A nanobody against a galactosyltransferase domain protein

We began with a nanobody that sat with all three CDR loops, and some framework, against a galactosyltransferase C-terminal domain-containing protein from Endopterygota. Every structure and binding effect here was computed, not measured.

The target, possibly one domain of the full protein: MHDVDLLPLNDNLRYEFPENGPLHISGPEYHPKYHYAAFIGGILLLRMEHFEQLNGMSNRYWGWGLEDDEFYVRIKEAGLEVSRPKNITTGTNNTFLHVHDRVHRRRDTTKCFNQREITRKRDRETGLSTLKYAIHSRRELTVDGVPVTVLNVDLFCDKQKTPWCECETKSENVSEKIPKKKWPPVKL

The starting nanobody: EVQLVESGGGLVQPGGSLRLSCAASGYVESIFFMGWYRQAPGKGREFVAAILVGGFTFYADSVKGRFTISRDNSKNTVYLQMNSLRAEDTAVYYCAALGFDDLSYFYWGQGTQVTVSS

Folding the sequences together gives this model.
């Protein structure tokens, strides 16, 4: 699983096969933005067997945030050990480029409904076994001689079970403006 | 806004115990991560232990089996029980929190000194 807006800058960074457990390439020591110890997002390699064992990711997260933190808890409960690249010296500033074209593409960080509460209660019920989607379109591309498959999918919003899939007004799951103390990222 | 107040630091002999407390106030409903970082003289801050909103705990390898993080949700308070203290544990201990509104910015307490000395 690879965020499309995260570009590797270090040639020594290897996307090795995750033989023994999940490999978190964009760890807290390397990610340009997220540095908390429980961070598992950005770039995560894992075996298909492990993804199936975990029942994939929760289907209850419809806004931005915390779906990866829920997944990390699944990984830990299953007894799988997360590893990270070693001997990478480029730190949080020079390991990855976080690419956002603010002129042509805005990042949607809209938080829908009580995503923190979903994480607090845990979701042990949904995942691969409950996933509902339809393929809207499929395209085959070749990029620099490499075949790429692009799937555009329609997601099924069940308003009875997950009414927050409609991410409506500021009063639903949008936090009030909170003044923040901005300090330098903490290096692990 | 979240405010963090640490307490429980002090001077202890090697092999001794201390219990740190961190009380959160303000917009505590936004907190998804609370924990402890420490800074020894001339070093950067390092991760010690954390607890997620769902109760899952994380520990640095250097403290596993000696330190225990816990939470009292009724008081919005996180505790760090430190046992079998060593000279290497001497540092300023900072409470840290992340709010769901912005996972890229830590709220920090003022720190509490822990000194392990014979």
């Amino acid at each position: 699983m690879h965020d499309v807006d995260l570009l590797p800058l270090n040639d020594n960074l290897r996307y090795e096969f995750p033989e023994n457990g999940p490999l978190h390439i964009s760890g807290p020591e390397y990610h340009p933005k997220y540095h908390y110890a429980a961070f598992i997002g950005g770039i995560l390699l894992l075996r298909m067997e492990h993804f199936e064992q975990l029942n994939g990711m929760s289907n209850r997260y419809w806004g931005w945030g915390l779906e990866d933190d829920e997944f990390y808890v699944r990984i830990k409960e299953a007894g799988l050990e997360v590893s990270r690249p070693k001997n990478i010296t480029t730190g949080t500033n020079n390991t990855f480029l976080h690419v956002h074209d603010r002129v042509h593409r805005r990042r949607d960080t809209t938080k829908c409904f009580n995503q923190r509460e979903i994480t607090r209660k845990r979701d042990r019920e949904t995942g691969l076994s409950t996933l509902k989607y339809a393929i809207h379109s499929r395209r085959e591309l070749t990029v620099d001689g490499v075949p790429v498959t692009v799937l555009n999918v329609d997601l099924f919003c069940d308003k009875q079970k997950t009414p927050w899939c409609e991410c409506e007004t500021k009063s639903e799951n949008v936090s009030e403006k909170i003044p923040k103390k901005k300090w330098p990222p903490v290096k692990l | 806004e979240v405010q963090l107040v640490e307490s429980g630091g002090g001077l202890v002999q090697p092999g001794g115990s201390l219990r740190l407390s961190c009380a959160a106030s303000g917009y505590v409903e936004s907190i998804f991560f609370m924990g402890w970082y420490r800074q020894a003289p001339g070093k950067g801050r390092e991760f010690v232990a954390a607890i997620l909103v769902g109760g899952f705990t994380f520990y640095a390898d250097s403290v596993k089996g000696r330190f225990t993080i816990s939470r009292d949700n009724s008081k919005n308070t996180v505790y760090l029980q430190m046992n079998s203290l060593r000279a290497e544990d001497t540092a300023v201990y900072y409470c840290a929190a992340l709010g769901f509104d912005d996972l890229s910015y830590f709220y920090w307490g003022q720190g509490t000194q822990v000194t392990v000395s014979s």

Numbering runs sequentially along each chain, not by an antibody scheme. The binder's Phe32, Phe33 and several CDR3 side chains gathered around target Tyr36. CDR2 lay against the target helix carrying Tyr72 to Glu77, while the CDR1 backbone hydrogen-bonded to target Arg116. Each mutant was built on, and compared with, the best design so far, the working design.

The first change was Met34 to Thr, at a CDR1 position with no lasting target contact. It was predicted to boost binding and was kept. Threonine made no lasting contact either, so the interface contacts did not explain the gain.

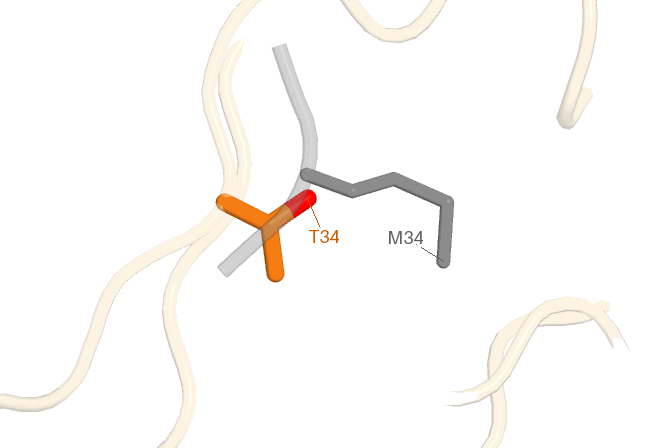
Met34 to Thr, old side chain gray and new orange, with no target residue (blue in other close-ups) near enough to draw. In every panel, a dashed line is a polar contact in that particular model; the text counts only contacts that most of the models share.

Next came Leu52 to Lys with Asp102 to Val. The leucine rested on target Ala38, while the aspartate had no regular partner. The pair was predicted to diminish binding sharply and was dropped. No reliable binding arrangement emerged. Burying a charge beside alanine may have been costly, but the changes were not separated.

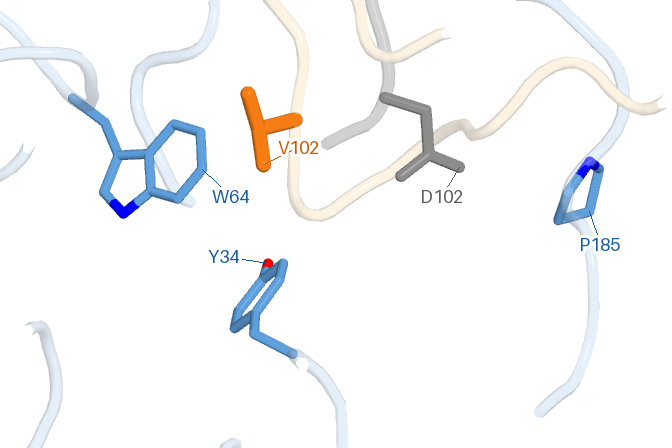
Asp102 to Val, with target Tyr34, Trp64 and Pro185.

Phe58 to Leu was combined with Phe100 to Gln. Phe58 touched target Ala38, Tyr72 and Lys76, and Phe100 lay among target Gly65, Leu66, Lys111, Gln115 and Arg116. This mutant was predicted to destabilize the complex greatly. The binder shifted, Leu58 met target Ala37 and Ala38, and Gln100 retained only Arg116. Lost nonpolar packing was a plausible cause.

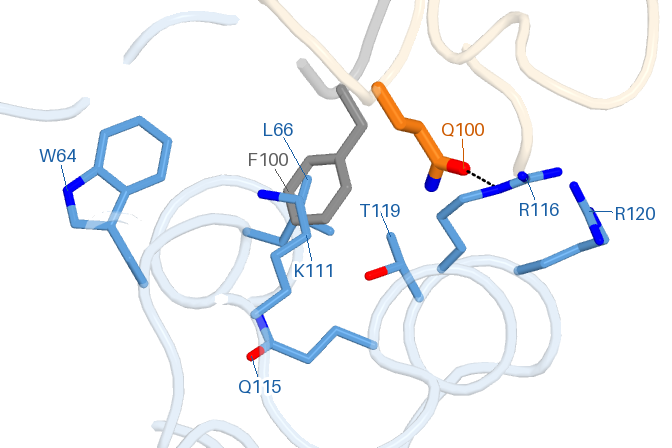
Phe100 to Gln, with target Leu66, Lys111, Gln115 and Arg116.

In CDR1, Val28 to Thr accompanied Phe32 to Leu. The valine grazed target Arg116, and the ring contacted target Tyr36, Leu66 and Asp69. Predicted binding diminished steeply. Thr28 still grazed the arginine, but Leu32 reached only Leu66, and binder Phe33 lost Tyr36 too, suggesting that the aromatic cluster had loosened.

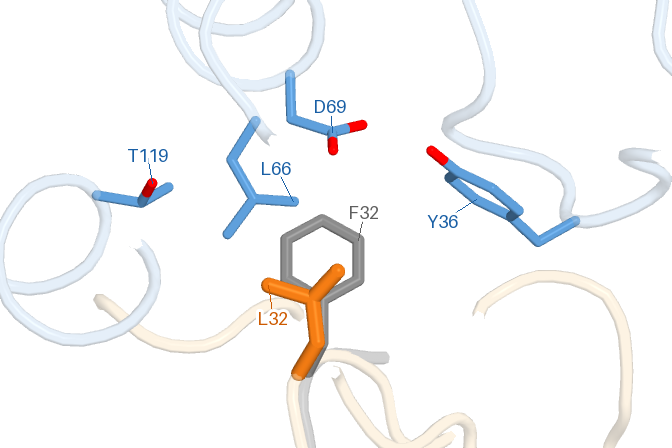
Phe32 to Leu, with target Tyr36, Leu66 and Asp69.

Phe56 to Tyr added a hydroxyl to a CDR2 ring lying on target Val73, Lys76 and Glu77. It was predicted to diminish binding. Tyrosine hydrogen-bonded to target Glu77 and Arg122 but left Lys76, and binder Phe33 lost target Ala38. New hydrogen bonds must repay the cost of shedding water, and these apparently could not also cover the lost packing.

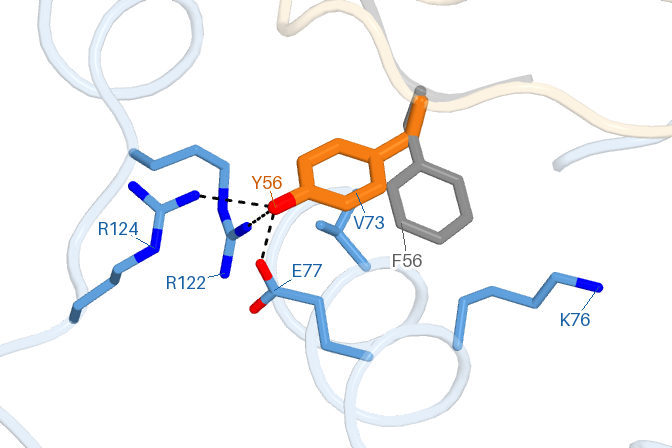
Phe56 to Tyr, with target Val73, Lys76, Glu77 and Arg122.

Another mutant joined Glu29 to Arg with Tyr105 to Asp. Glu29 bonded through its backbone to target Arg116, and Tyr105 had no persistent contact. The modelled complex was strongly destabilized, leaving the binder's placement uncertain. Repulsion between the new arginine and the target's was one possible contributor.

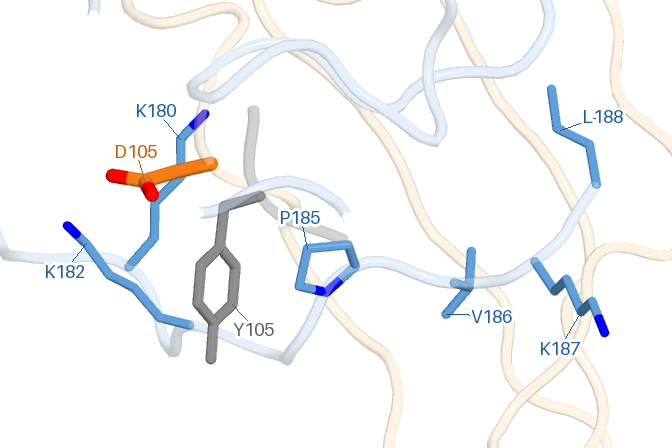
Tyr105 to Asp, with target Lys180, Lys182 and Pro185.

Phe32 to Ile, alone, replaced the ring that met target Tyr36, Leu66 and Asp69. It was predicted to diminish binding severely, and no dependable pose was found. Hydrophobicity alone seemed insufficient here, probably because a branched chain cannot reproduce a broad, flat ring.

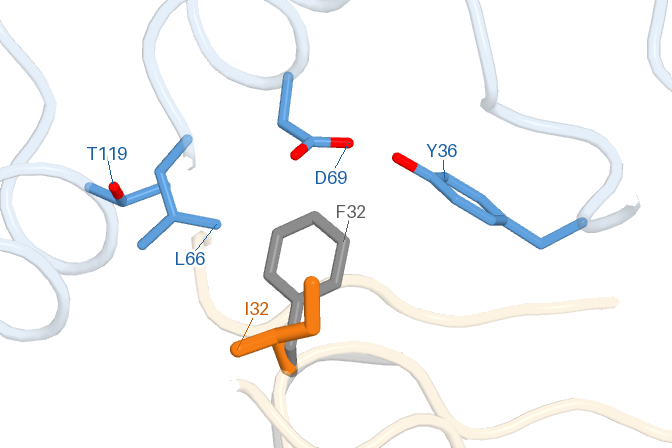
Phe32 to Ile, with target Tyr36, Leu66 and Asp69.

The working design, still carrying only Thr34, then received Ser30 to Asp and Leu103 to Met. The serine brushed target Arg116, and the leucine lay on target Tyr34 and Leu66. Together they were predicted to stabilize the complex, and both were kept. Asp30 formed a salt bridge with Arg116, as did binder Asp101, while the CDR1 backbone bonds to that arginine gave way. Met103 settled on target Tyr36 and Leu66. Charge pairing, a more flexible side chain, or both could have helped.

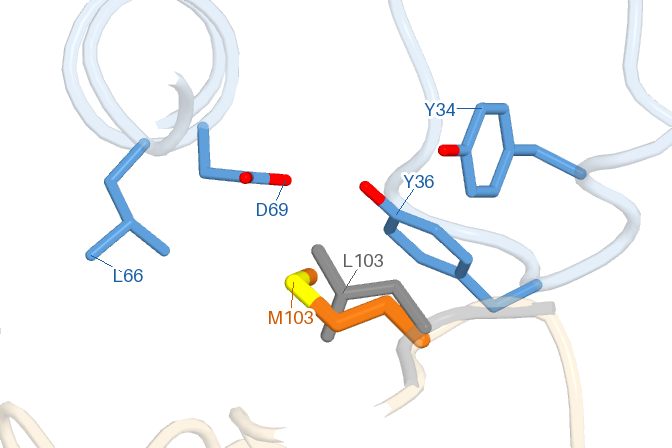
Leu103 to Met, with target Tyr34, Tyr36 and Leu66.

Phe106 to Trp enlarged a CDR3 ring touching target His35 and Tyr36. Predicted binding was essentially unchanged, so the change was not adopted. Tryptophan contacted only Tyr36, its extra surface apparently unused.

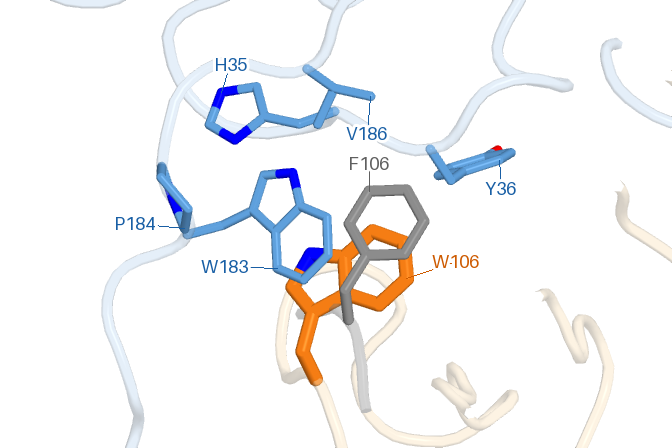
Phe106 to Trp, with target His35, Tyr36 and Trp183.

Phe100, now against target Leu66, Arg116 and Thr119, was changed to Arg. This was predicted to destabilize the complex heavily, and the binder could not be placed with confidence. A positive charge probably suited neither the nonpolar leucine nor the neighbouring arginine.

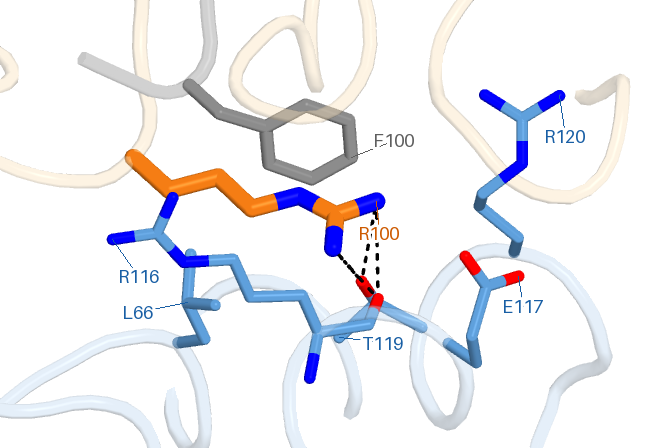
Phe100 to Arg, with target Leu66, Arg116 and Thr119.

Phe58 to Leu and Phe106 to Trp were then tried together. The former ring touched target Ala38 and Tyr72, the latter target His35 and Tyr36. The combination was predicted to boost binding and became the working design. Leu58 covered target Ala37 and Ala38, and Trp106 spanned target Tyr36 and Trp183. Binder Tyr37 and Tyr105 also gained packing on target Val186 and Lys180, respectively. Since Trp106 alone had been neutral, the gain seemed to need Leu58, perhaps to seat the binder closer to the target's C-terminal loop.

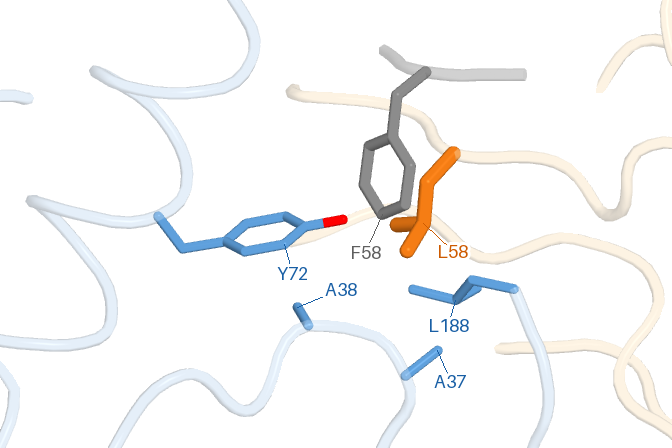
Phe58 to Leu, with target Ala37, Ala38 and Tyr72.

In CDR3, Leu98 to Phe came with Phe100 to Ile. Leu98 leaned on target Tyr36, and Phe100 on target Leu66, Arg116 and Thr119. Binding was predicted to diminish greatly. Phe98 kept Tyr36, while Ile100 held Arg116 and gained target Lys111 but lost Leu66 and Thr119. Either crowding at 98 or poor reach at 100 might have been responsible.

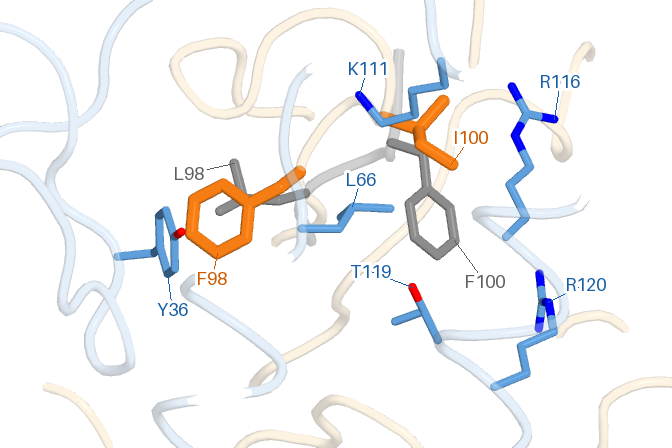
Leu98 to Phe and Phe100 to Ile, with target Tyr36, Leu66, Lys111 and Arg116.

Phe100 to Arg was next paired with Tyr105 to Ser. Phe100 occupied the same patch, while Tyr105 now touched target Ile178 and Lys180 and hydrogen-bonded to the backbone of Ile178 and Pro179. The prediction was a much less stable complex, with no trustworthy pose. Arginine alone had done likewise, so the serine's effect remained unknown.

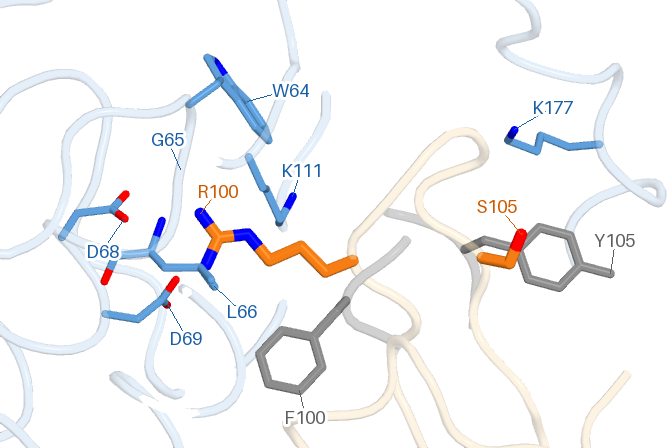
Phe100 to Arg and Tyr105 to Ser, laid onto the earlier design's pose, with target Leu66, Asp69, Lys111 and Lys177.

Phe56 to Leu went with Met103 to Leu. Phe56 lay on target Val73, Lys76 and Glu77, and Met103 on target Tyr36 and Leu66. Predicted binding held about level, and the working design stayed. The binder shifted, putting Leu56 on target Tyr72, Val73 and Lys76, and Leu103 on target Tyr34 and Tyr36. This repacking may have offset contacts lost at the target's C-terminal loop.

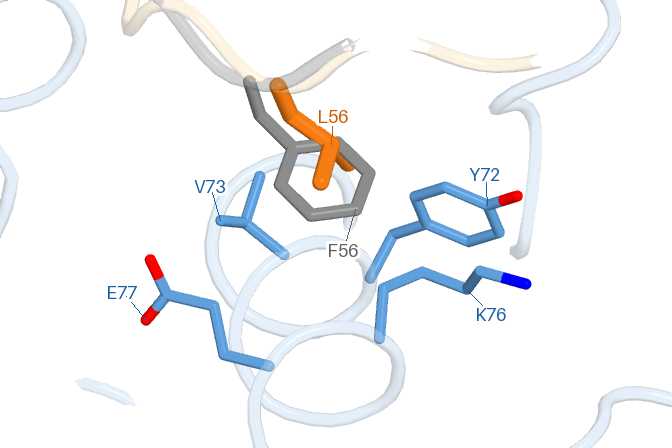
Phe56 to Leu, with target Tyr72, Val73, Lys76 and Glu77.

Met103 to Leu was also tried with Val53 to Leu, where the valine touched target Thr119 and Arg120. This pair was predicted to destabilize the complex severely. Leu53 reached target Asp69, Glu70, Val73, Thr119 and Arg122, Leu103 touched only target Tyr34, and binder Phe32 lost target Tyr36. As Leu103 had just been tolerated in another pairing, extra bulk at 53 was the likelier cause.

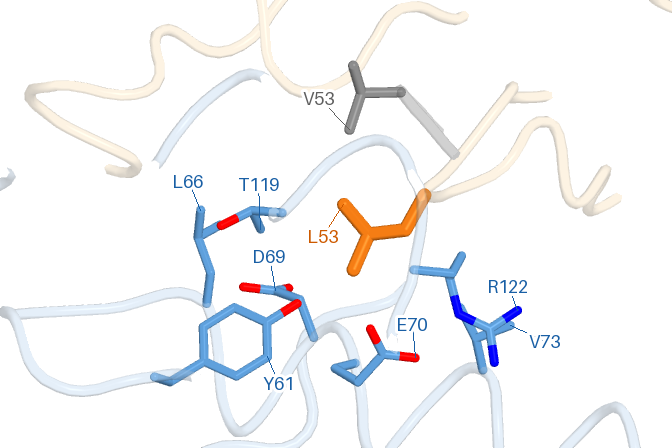
Val53 to Leu, the old binder laid onto the new pose, with target Asp69, Glu70, Val73, Thr119 and Arg122.

Val53 to Glu placed an acid where valine had met target Thr119 and Arg120. Computed binding diminished sharply. Glu53 formed a salt bridge with target Arg116, but the binder moved, its Asp30 lost that same partner, and its Phe100 left Thr119. The new bridge seemed merely to replace an old one, at a cost in packing.

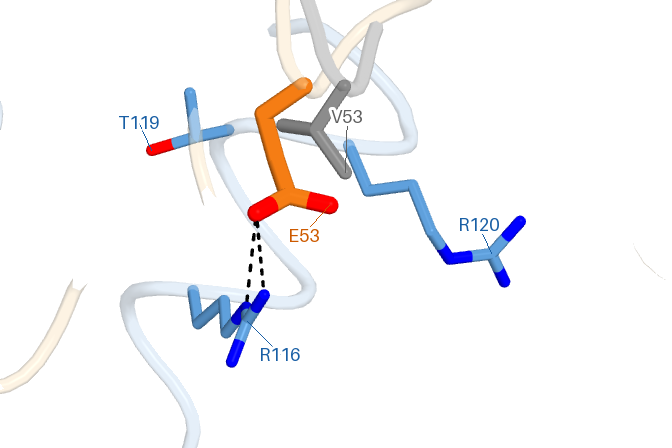
Val53 to Glu, with target Arg116, Thr119 and Arg120.

Phe32 to Asn exchanged the ring, now on target Tyr36, Asp69 and Thr119, for a small amide. It was predicted to destabilize the complex greatly, and no convincing arrangement remained. Like the leucine and isoleucine mutants, it pointed to a need for the ring.

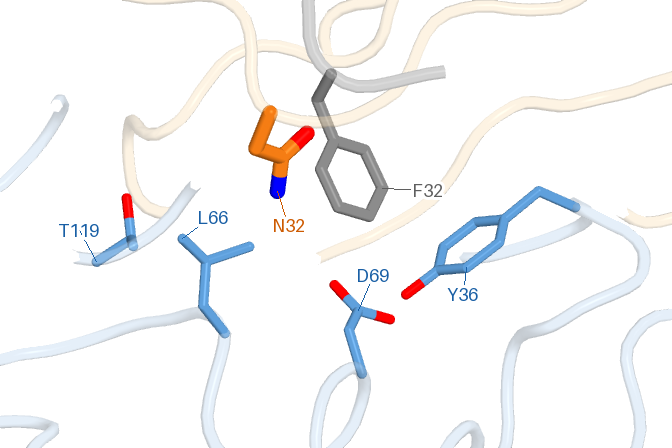
Phe32 to Asn, with target Tyr36, Asp69 and Thr119.

Phe100 to Met altered the residue resting on target Leu66, Arg116 and Thr119. It was predicted to leave binding about the same and was not carried forward. Methionine preserved those contacts and added a backbone hydrogen bond to target Lys111, though some packing elsewhere was lost. A long, pliable, nonpolar chain could apparently stand in for this ring.

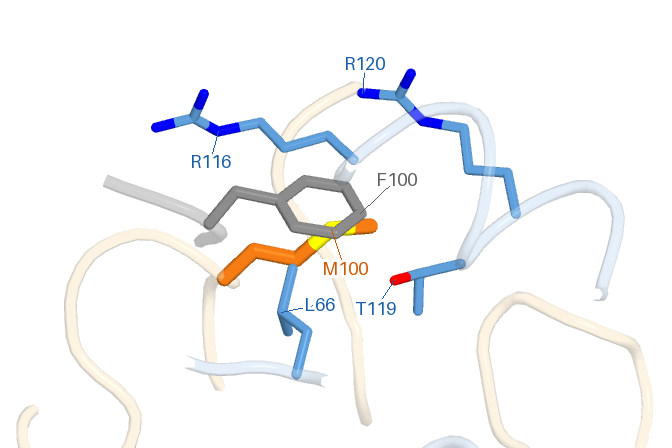
Phe100 to Met, with target Leu66, Arg116 and Thr119.

The best design overall carried Ser30 to Asp, Met34 to Thr, Phe58 to Leu, Leu103 to Met and Phe106 to Trp. It was predicted to bind far better than the starting nanobody, with a confidently modelled interface.

Its sequence: EVQLVESGGGLVQPGGSLRLSCAASGYVEDIFFTGWYRQAPGKGREFVAAILVGGFTLYADSVKGRFTISRDNSKNTVYLQMNSLRAEDTAVYYCAALGFDDMSYWYWGQGTQVTVSS

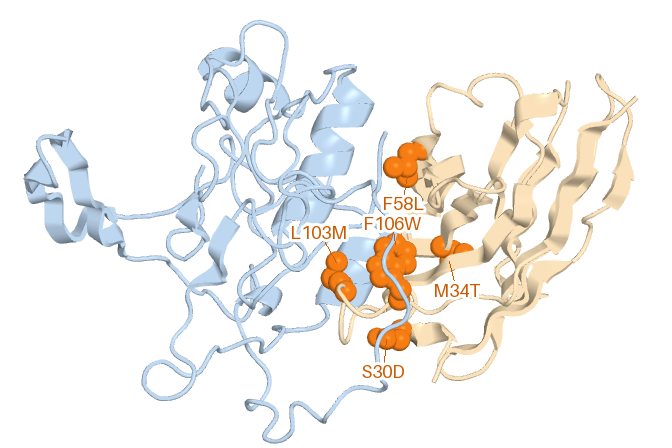
The final complex, target pale blue and binder pale orange, with side chains that differ from the start as orange spheres.

So what did this target want? The predictions favored a binder with phenylalanine at 32 against target Tyr36, phenylalanine or methionine at 100 against target Leu66, Arg116 and Thr119, compact valine at 53, and a nonpolar side chain at 56. They favored Asp30 with Met103, giving target Arg116 acidic partners, and Leu58 with Trp106, covering the target's alanines and reaching its Trp183. Binder Thr34 helped without a steady contact. They disfavored smaller side chains at 32, arginine at 100, probably extra bulk at 53, and polar bonds bought at the expense of existing packing, as with Glu53 or Tyr56.